Target, acyl carrier protein from Dysgonomonas: MENKIEDLKRFILDRLCKEEFDIDFSFNVGIEKDLGFYGDEAAELIYYYGKKFEVDTSSFNFKIYFTPEEIIIYLLRKILPCLNPKKKELTIGDLVAGIKAGRLDEEVINASKEIESI
Starting binder, a 91-residue minibinder: SEEERDERQLELFAEAIKGLSREFLIALLFEALIFLRNVVRRIIFLAEALRASDDDDEVRKAERMLRRKRRQKRVAMKYIAVIEAEIARKS

Computed backbone of the complex, before any changes:
Amino acid sequence: MENKIEDLKRFILDRLCKEEFDIDFSFNVGIEKDLGFYGDEAAELIYYYGKKFEVDTSSFNFKIYFTPEEIIIYLLRKILPCLNPKKKELTIGDLVAGIKAGRLDEEVINASKEIESI
Amino acid sequence: SEEERDERQLELFAEAIKGLSREFLIALLFEALIFLRNVVRRIIFLAEALRASDDDDEVRKAERMLRRKRRQKRVAMKYIAVIEAEIARKS
Repeated sequence: MENKIEDLKRFILDRLCKEEFDIDFSFNVGIEKDLGFYGDEAAELIYYYGKKFEVDTSSFNFKIYFTPEEIIIYLLRKILPCLNPKKKELTIGDLVAGIKAGRLDEEVINASKEIESI
Repeated sequence: SEEERDERQLELFAEAIKGLSREFLIALLFEALIFLRNVVRRIIFLAEALRASDDDDEVRKAERMLRRKRRQKRVAMKYIAVIEAEIARKS
């Protein structure tokens, strides 16, 4: 497990833009909030994460975790905060939980959030 | 068509921002520039990956994504222009 966590951190670091190299990787780091993955790059990250770590992502509800890569949606959410659906946050800890469970879905993520409640 | 939808959305956006203060429009411009910077960085990365790759499958994937990113860049530049024009109108 410890080797898989280091492999996960390396996997994510390899996909970051160079200007974000100095981000600390703790379990509460948000994939979109803190690392800036959204839209197409987030979809690619989840797809290749599932392949590399043998995680079933077929039931992952992408739309509640990640902003679409469309500038009108991006800007409208800044203009009218009430148009922001309440998104859930996906973290490095949640991806680690997915590796442990072999799947990434709402059951796994909710369980991960409860463990981290302290 | 996709282009016709993009133009309708741009027109709606242009009308929606007319009620915003100059200060808010400047903040909105900053957000649009951040979005554009991220798209441009991805274009540069994909263009370099295409030059380095000799794998047909990797080349086709990168070309598809590059076309998508170039479209996203063009659209973002139009939004930036609309925001800039409104800022100028508000003296």

The predicted site on the target combines grease and charge. Ile71, Ile72, Tyr74, Leu75 and Ile79 form a mostly hydrophobic strip, with Lys78 beside it. Around them lie many acids, among them Asp14, Glu19, Asp40, Glu41, Glu44, Glu69 and Glu70. Binder helices 1 and 2 supply Phe13, Phe24, Leu28 and Phe35 to the strip, and Tyr79 joins them from helix 3. Binder Arg41, Arg42, Arg68 and Lys69 face the acids.

Every structure and every effect on binding described here comes from a prediction model, not from a laboratory measurement.

Each candidate below carries its mutations on the current lead, which at first is the starting binder.

## Candidate 1: F35I and R68Y

This candidate combines F35I on helix 2 with R68Y on helix 3. It is predicted to bind more weakly than the starting binder, which remains the current lead. Phe35 sits against the target's Tyr38, Glu69, Glu70, Ile71 and Tyr74, while Arg68 forms a salt bridge with Asp40. The model places neither replacement reliably. Isoleucine's lack of an aromatic ring may matter, but the two mutations are not separated.

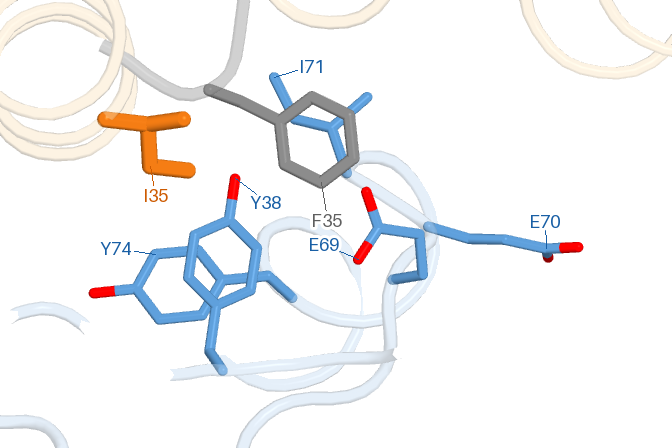
Close-up of F35I, with the old side chain in gray, the new one in orange and target residues Tyr38, Glu69, Glu70, Ile71 and Tyr74 in blue. These views use one predicted model apiece and draw its polar contacts as dashes; a bond that most other predictions lack is treated as absent in the text.

## Candidate 2: E23Q, F45Q and E58W

Here E23Q and F45Q change helix 2, and E58W changes helix 3. The trio is a far better predicted binder and becomes the current lead. Glu58 has no lasting contact with the target; Trp58 hydrogen-bonds to Asp14 and covers Cys17, Lys18 and Glu19. Gln45 only grazes Leu35, and residue 23 stays out of contact. The binder also shifts, bringing its Lys61 into a salt bridge with Asp14. Replacing an acid near Asp14 and Glu19 with a large aromatic plausibly helps, though the gain belongs to the trio.

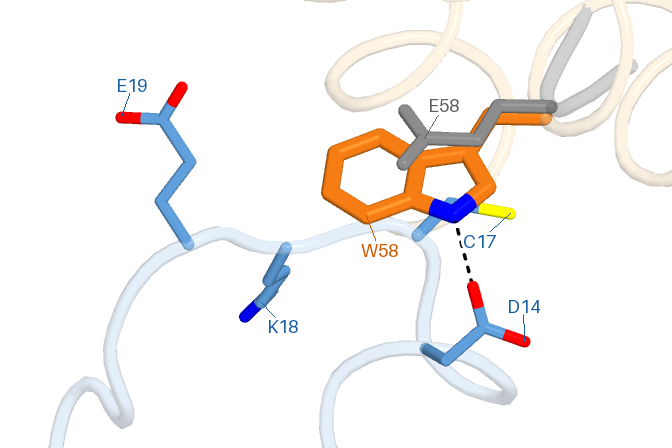
Close-up of E58W, with target residues Asp14, Cys17, Lys18 and Glu19.

## Candidate 3: R42N and Y79K

R42N on helix 2 is paired with Y79K on helix 3. The pair is expected to hurt binding badly, so the current lead stands. In that lead, Arg42 holds a salt bridge with Glu41, and Tyr79 lies against Ile71, Ile72 and Leu75. Neither new side chain is positioned with confidence. A likely problem is lysine's charge, which suits a hydrophobic patch poorly, but the loss of Arg42 could contribute too.

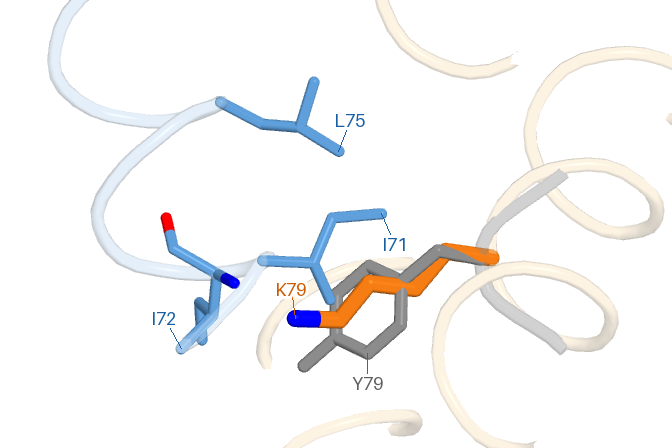
Close-up of Y79K, with target residues Ile71, Ile72 and Leu75.

## Candidate 4: L28I, R68Y and Y79W

This candidate joins L28I on helix 2 to R68Y and Y79W on helix 3. It is a far poorer predicted binder and is not carried forward. Ile28 keeps Ile79 but loses Leu75. Tyr68 gives up salt bridges with Asp40 and Glu44 for hydrogen bonds to Glu70 and the backbone of Glu69. Trp79 touches the same three residues as Tyr79 did. The pose moves as well, costing binder Phe13 its contact with Leu75 and Leu20 its contact with Ile79. This reduced hydrophobic contact may explain the drop, but no single mutation can be blamed.

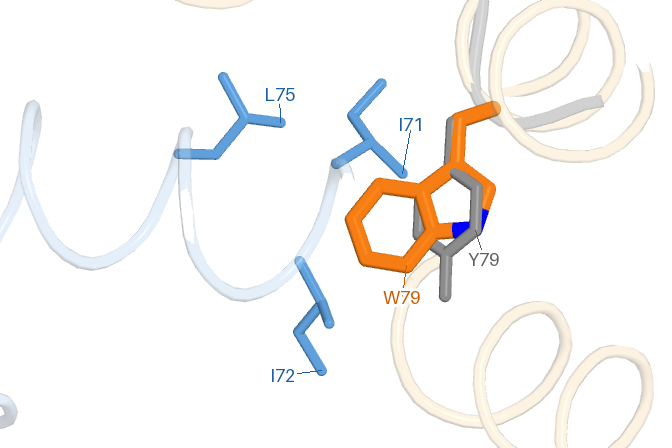
Close-up of Y79W, with target residues Ile71, Ile72 and Leu75.

## Candidate 5: R68Q and R71D

Both mutations, R68Q and R71D, fall on helix 3. Together they are predicted to be harmful, and the current lead is unchanged. Arg68 bridges Asp40 and Glu44, whereas Gln68 merely brushes them. Arg71 pairs with Glu70, whereas Asp71 finds no stable partner. Removing two positive charges from an acidic surface, and adding a negative one, is a reasonable explanation for the pair.

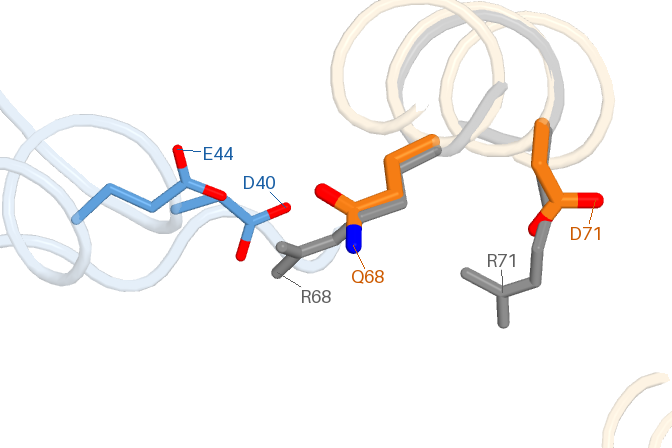
Close-up of R68Q and R71D, with target residues Asp40 and Glu44.

## Candidate 6: F35W and W58Y

One aromatic replaces another at two positions: F35W on helix 2 and W58Y on helix 3. The predicted binding is about the same, and the current lead stays. Trp35 keeps Phe35's contacts with Thr67, Glu70, Ile71 and Tyr74 and adds a hydrogen bond to the backbone of Pro68. Tyr58 keeps the hydrogen bond to Asp14 but leaves Cys17, Lys18 and Glu19. Retained aromatic character may be why the pair is tolerated.

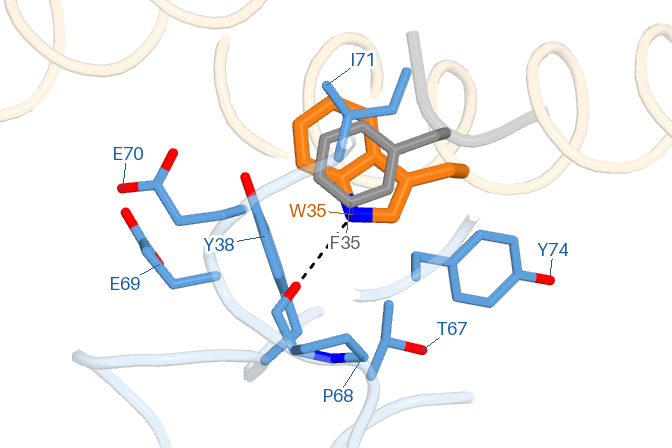
Close-up of F35W, with target residues Tyr38, Thr67, Pro68, Glu69, Glu70, Ile71 and Tyr74.

## Candidate 7: M65K and Q72H

M65K and Q72H both alter helix 3. The pair is predicted to bind more tightly and becomes the current lead. Met65 rests on Glu41; Lys65 does the same and adds a salt bridge, despite lying near the target's Arg15. His72 keeps a hydrogen bond and close contact with Glu69 but loses Gln72's hydrogen bonds to Tyr38 and to the backbone of Glu69. Elsewhere, binder Arg5 gains a salt bridge with Glu70 as Arg71 loses its own. The new charge pairing at Lys65 is a plausible source of the gain, though His72 arrives with it.

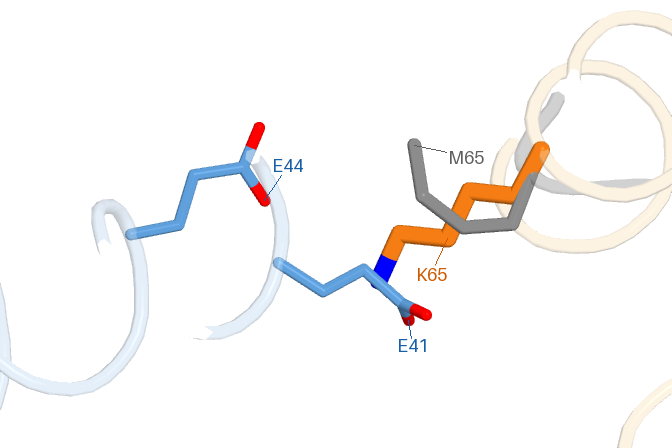
Close-up of M65K, with target residues Glu41 and Glu44.

## Candidate 8: L28N and F35L

Two helix 2 residues facing the hydrophobic strip change here, through L28N and F35L. The result is a far poorer predicted binder, and the current lead holds. Leu28 contacts Leu75 and Ile79, while Phe35 contacts Thr67, Glu69, Glu70, Ile71 and Tyr74. The model settles on no reliable position for either replacement. Polar asparagine fits poorly beside Leu75 and Ile79, and leucine lacks phenylalanine's ring; either change, or both, could be responsible.

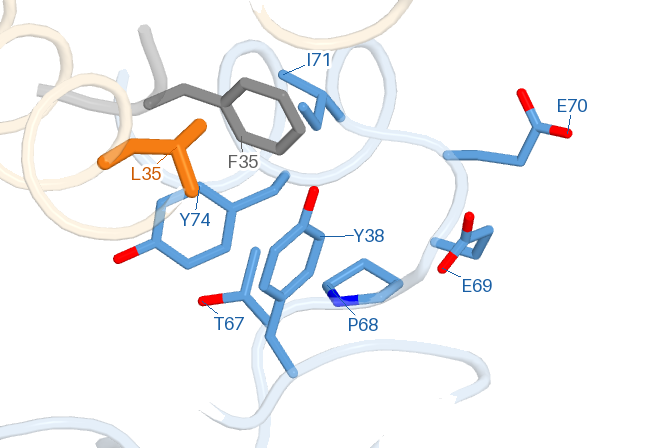
Close-up of F35L, with target residues Tyr38, Thr67, Pro68, Glu69, Glu70, Ile71 and Tyr74.

## Candidate 9: N38L and A76F

N38L on helix 2 is tested with A76F on helix 3. This candidate is expected to bind less well, leaving the current lead in place. Binder Asn38 has only light contact with the target's Glu32, Tyr38 and Thr67, and Leu38 presses more firmly against all three. Phe76 likewise makes fuller contact with Ile71 than Ala76 does. Binder Ala32 loses Leu75, but overall the contacts do not account for the poorer prediction.

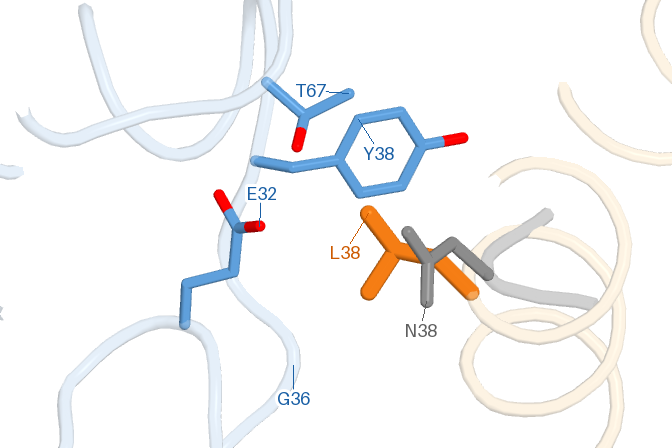
Close-up of N38L, with target residues Glu32, Gly36, Tyr38 and Thr67.

## Candidate 10: N38M and A62L

N38M on helix 2 is combined with A62L on helix 3. The pair is predicted to be helpful and becomes the current lead. Met38 settles against Glu32, Tyr38 and Thr67, where Asn38 had only light contact. Leu62 reaches Cys17, which Ala62 does not. The added nonpolar surface may favor binding, but the two contributions cannot be divided.

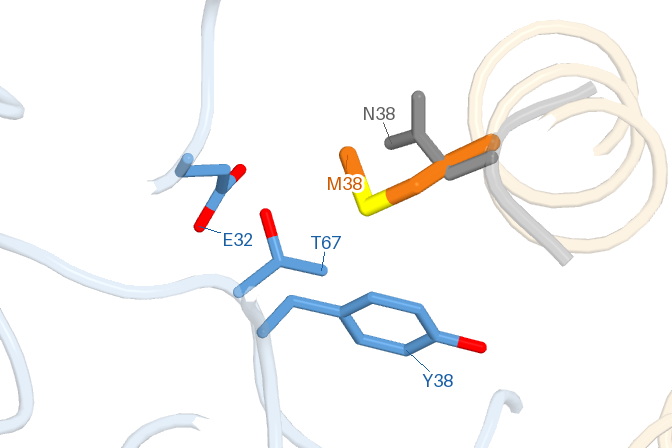
Close-up of N38M, with target residues Glu32, Tyr38 and Thr67.

## Candidate 11: F35Y and R42N

Both mutations, F35Y and R42N, lie on helix 2. The pair is a poorer predicted binder, so the current lead remains. Tyr35 preserves Phe35's contacts with Thr67, Glu70, Ile71 and Tyr74 and adds a hydrogen bond to the backbone of Glu69. Asn42 still touches the target's Tyr38, but a hydrogen bond to Glu41 replaces Arg42's salt bridge. That lost charge pairing is the likelier cost, although this candidate alone does not prove it.

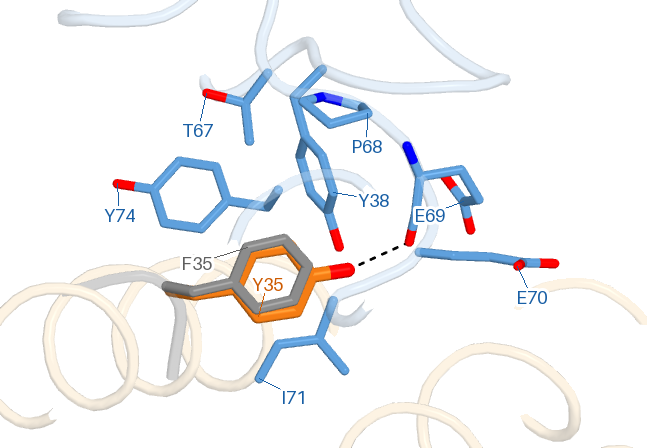
Close-up of F35Y, with target residues Tyr38, Thr67, Pro68, Glu69, Glu70, Ile71 and Tyr74.

## Candidate 12: A16I and S91G

A16I changes helix 1, and S91G changes the loop at the binder's C-terminal end. They are predicted to be harmless together, neither helping nor hurting, and the current lead stays. Ile16 reaches Leu76 and Ile79 only lightly, where Ala16 has no lasting contact. Residue 91 is away from the target in both versions. With so little changed at the interface, a flat result is unsurprising.

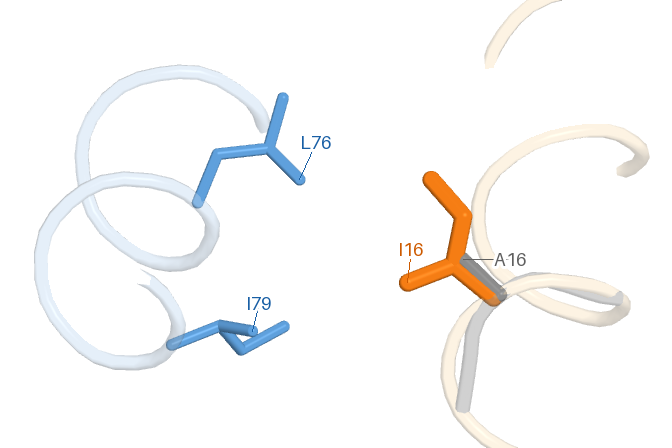
Close-up of A16I, with target residues Leu76 and Ile79.

## Candidate 13: F35Y and Q45M

Two helix 2 mutations, F35Y and Q45M, are made together. Predicted binding is essentially unchanged, and the current lead is kept. Tyr35 again retains the contacts of Phe35 and gains the hydrogen bond to the backbone of Glu69. Met45 sits more closely on Leu35 and Gly36 than Gln45 does. The contacts do not show why these additions bring no predicted gain.

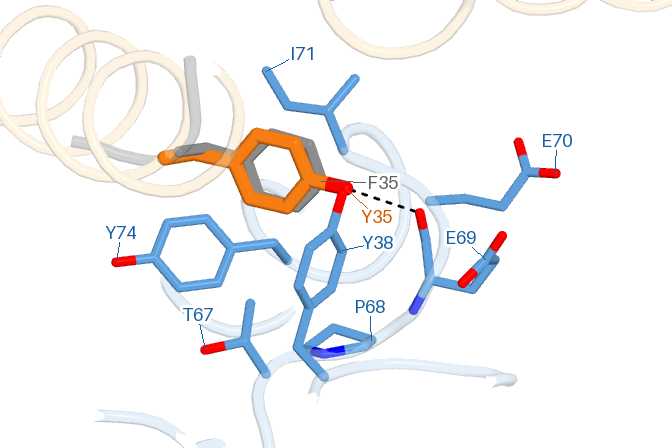
Close-up of F35Y from the pair with Q45M, with target residues Tyr38, Thr67, Pro68, Glu69, Glu70, Ile71 and Tyr74.

## Candidate 14: F35Y and R68Y

F35Y on helix 2 now accompanies R68Y on helix 3. The model expects no real difference in binding, so the current lead is retained. Tyr35 behaves as before. Arg68 has salt bridges with Asp40 and Glu69; Tyr68 instead hydrogen-bonds to Asp40 and lies against Glu69, while His72 loses its hydrogen bond to Glu69. The new polar contacts may offset the lost charge.

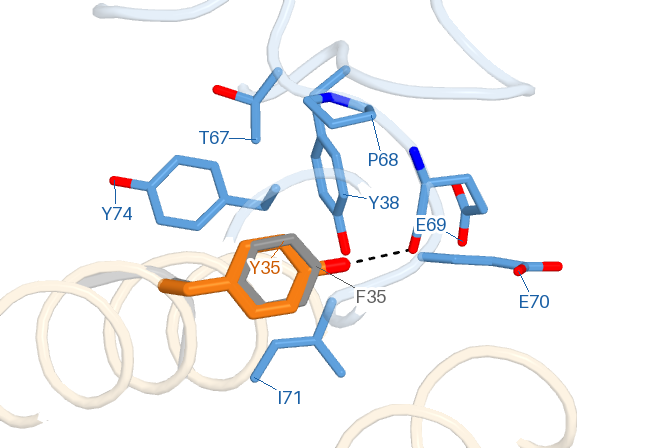
Close-up of F35Y from the pair with R68Y, with target residues Tyr38, Thr67, Pro68, Glu69, Glu70, Ile71 and Tyr74.

## Candidate 15: E31D and Q45M

Helix 2 carries both E31D and Q45M. This pair is predicted to bind about as well as the current lead, which is not replaced. Glu31 hydrogen-bonds to Tyr74 and forms a salt bridge with Lys78. Asp31 loses that salt bridge but stays against both residues, with its backbone hydrogen-bonding to Tyr74. Met45 again covers Leu35 and Gly36. The surviving contacts around residue 31 may be enough to hold the prediction level.

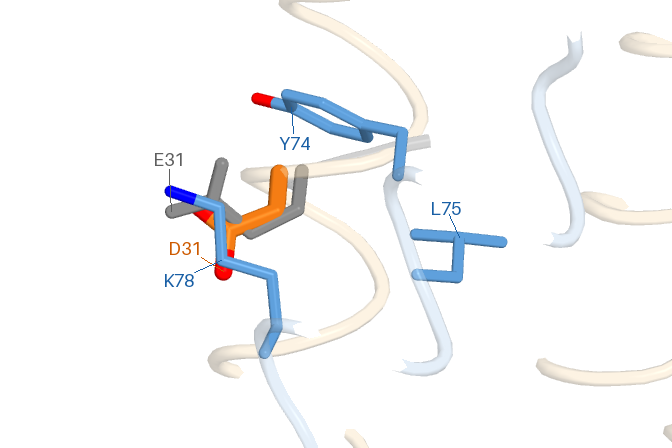
Close-up of E31D, with target residues Tyr74, Leu75 and Lys78.

## Candidate 16: F35Y and H72Q

F35Y on helix 2 is joined by H72Q on helix 3. The outcome is neutral: predicted binding barely differs, and the current lead is unchanged. Tyr35 keeps Thr67, Ile71 and Tyr74 and hydrogen-bonds to the backbone of Glu69, but leaves Glu70. Gln72 hydrogen-bonds to Tyr38 and to both the side chain and backbone of Glu69, whereas His72 hydrogen-bonds to and lies against Glu69. Both residues can hydrogen-bond here, which may explain the tolerance.

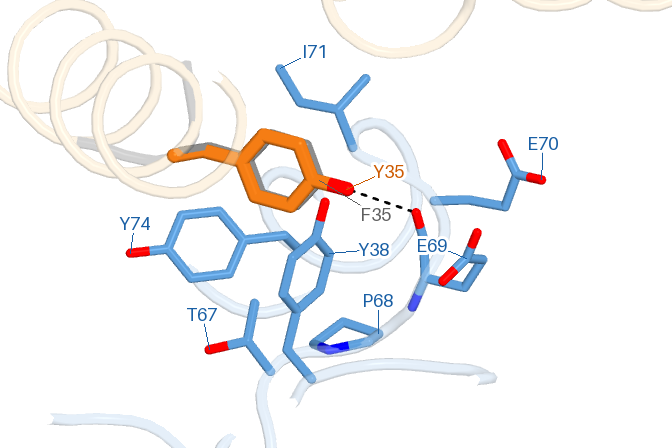
Close-up of F35Y from the pair with H72Q, with target residues Tyr38, Thr67, Pro68, Glu69, Glu70, Ile71 and Tyr74.

## The best design and what the target wants

The overall best is the lead set by N38M and A62L, which also carries E23Q, F45Q, E58W, M65K and Q72H. It is a far better predicted binder than the starting design.

Final binder: SEEERDERQLELFAEAIKGLSRQFLIALLFEALIFLRMVVRRIIQLAEALRASDDDDWVRKLERKLRRKRRHKRVAMKYIAVIEAEIARKS

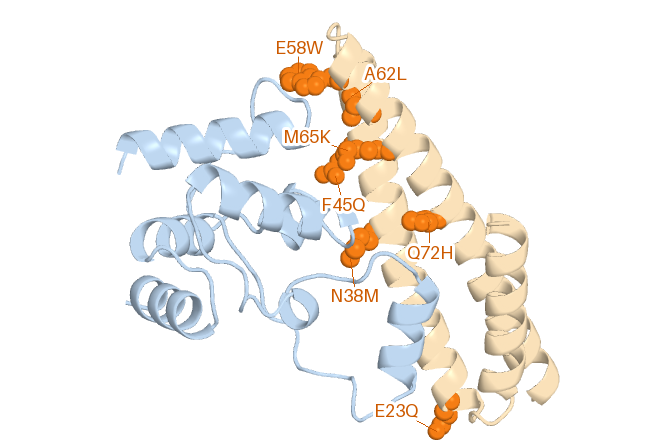
The whole final complex, with the target in pale blue, the binder in pale orange and the side chains that differ from the start as orange spheres.

The predictions favor a binder that meets the strip from Ile71 to Ile79 with hydrophobic and aromatic side chains. Position 35 accepts phenylalanine, tyrosine or tryptophan, while both candidates with an aliphatic residue there fare worse. Leucine at 28 and tyrosine at 79 are sensible to keep: every candidate changing them is predicted to bind far more weakly, though always alongside other mutations.

Around the strip, positive charge suits the acids. Arginine at 42 is worth retaining opposite Glu41, since both pairs containing R42N do worse. Lysine at 65 also suits Glu41, though its benefit is not isolated. Position 68 is less strict: tyrosine is tolerated beside Tyr35, yet appears in two poorer combinations. Swapping nearby arginines for neutral or acidic residues together, as R68Q and R71D do, is best avoided.

Near Asp14 and Cys17, an aromatic at 58 looks favorable, and leucine at 62 may add to it. Methionine at 38 belongs to a helpful pair and leucine to a harmful one, so the partners leave that preference open. Positions 31, 45 and 72 tolerate the replacements tried, and extra contact there brings no predicted gain.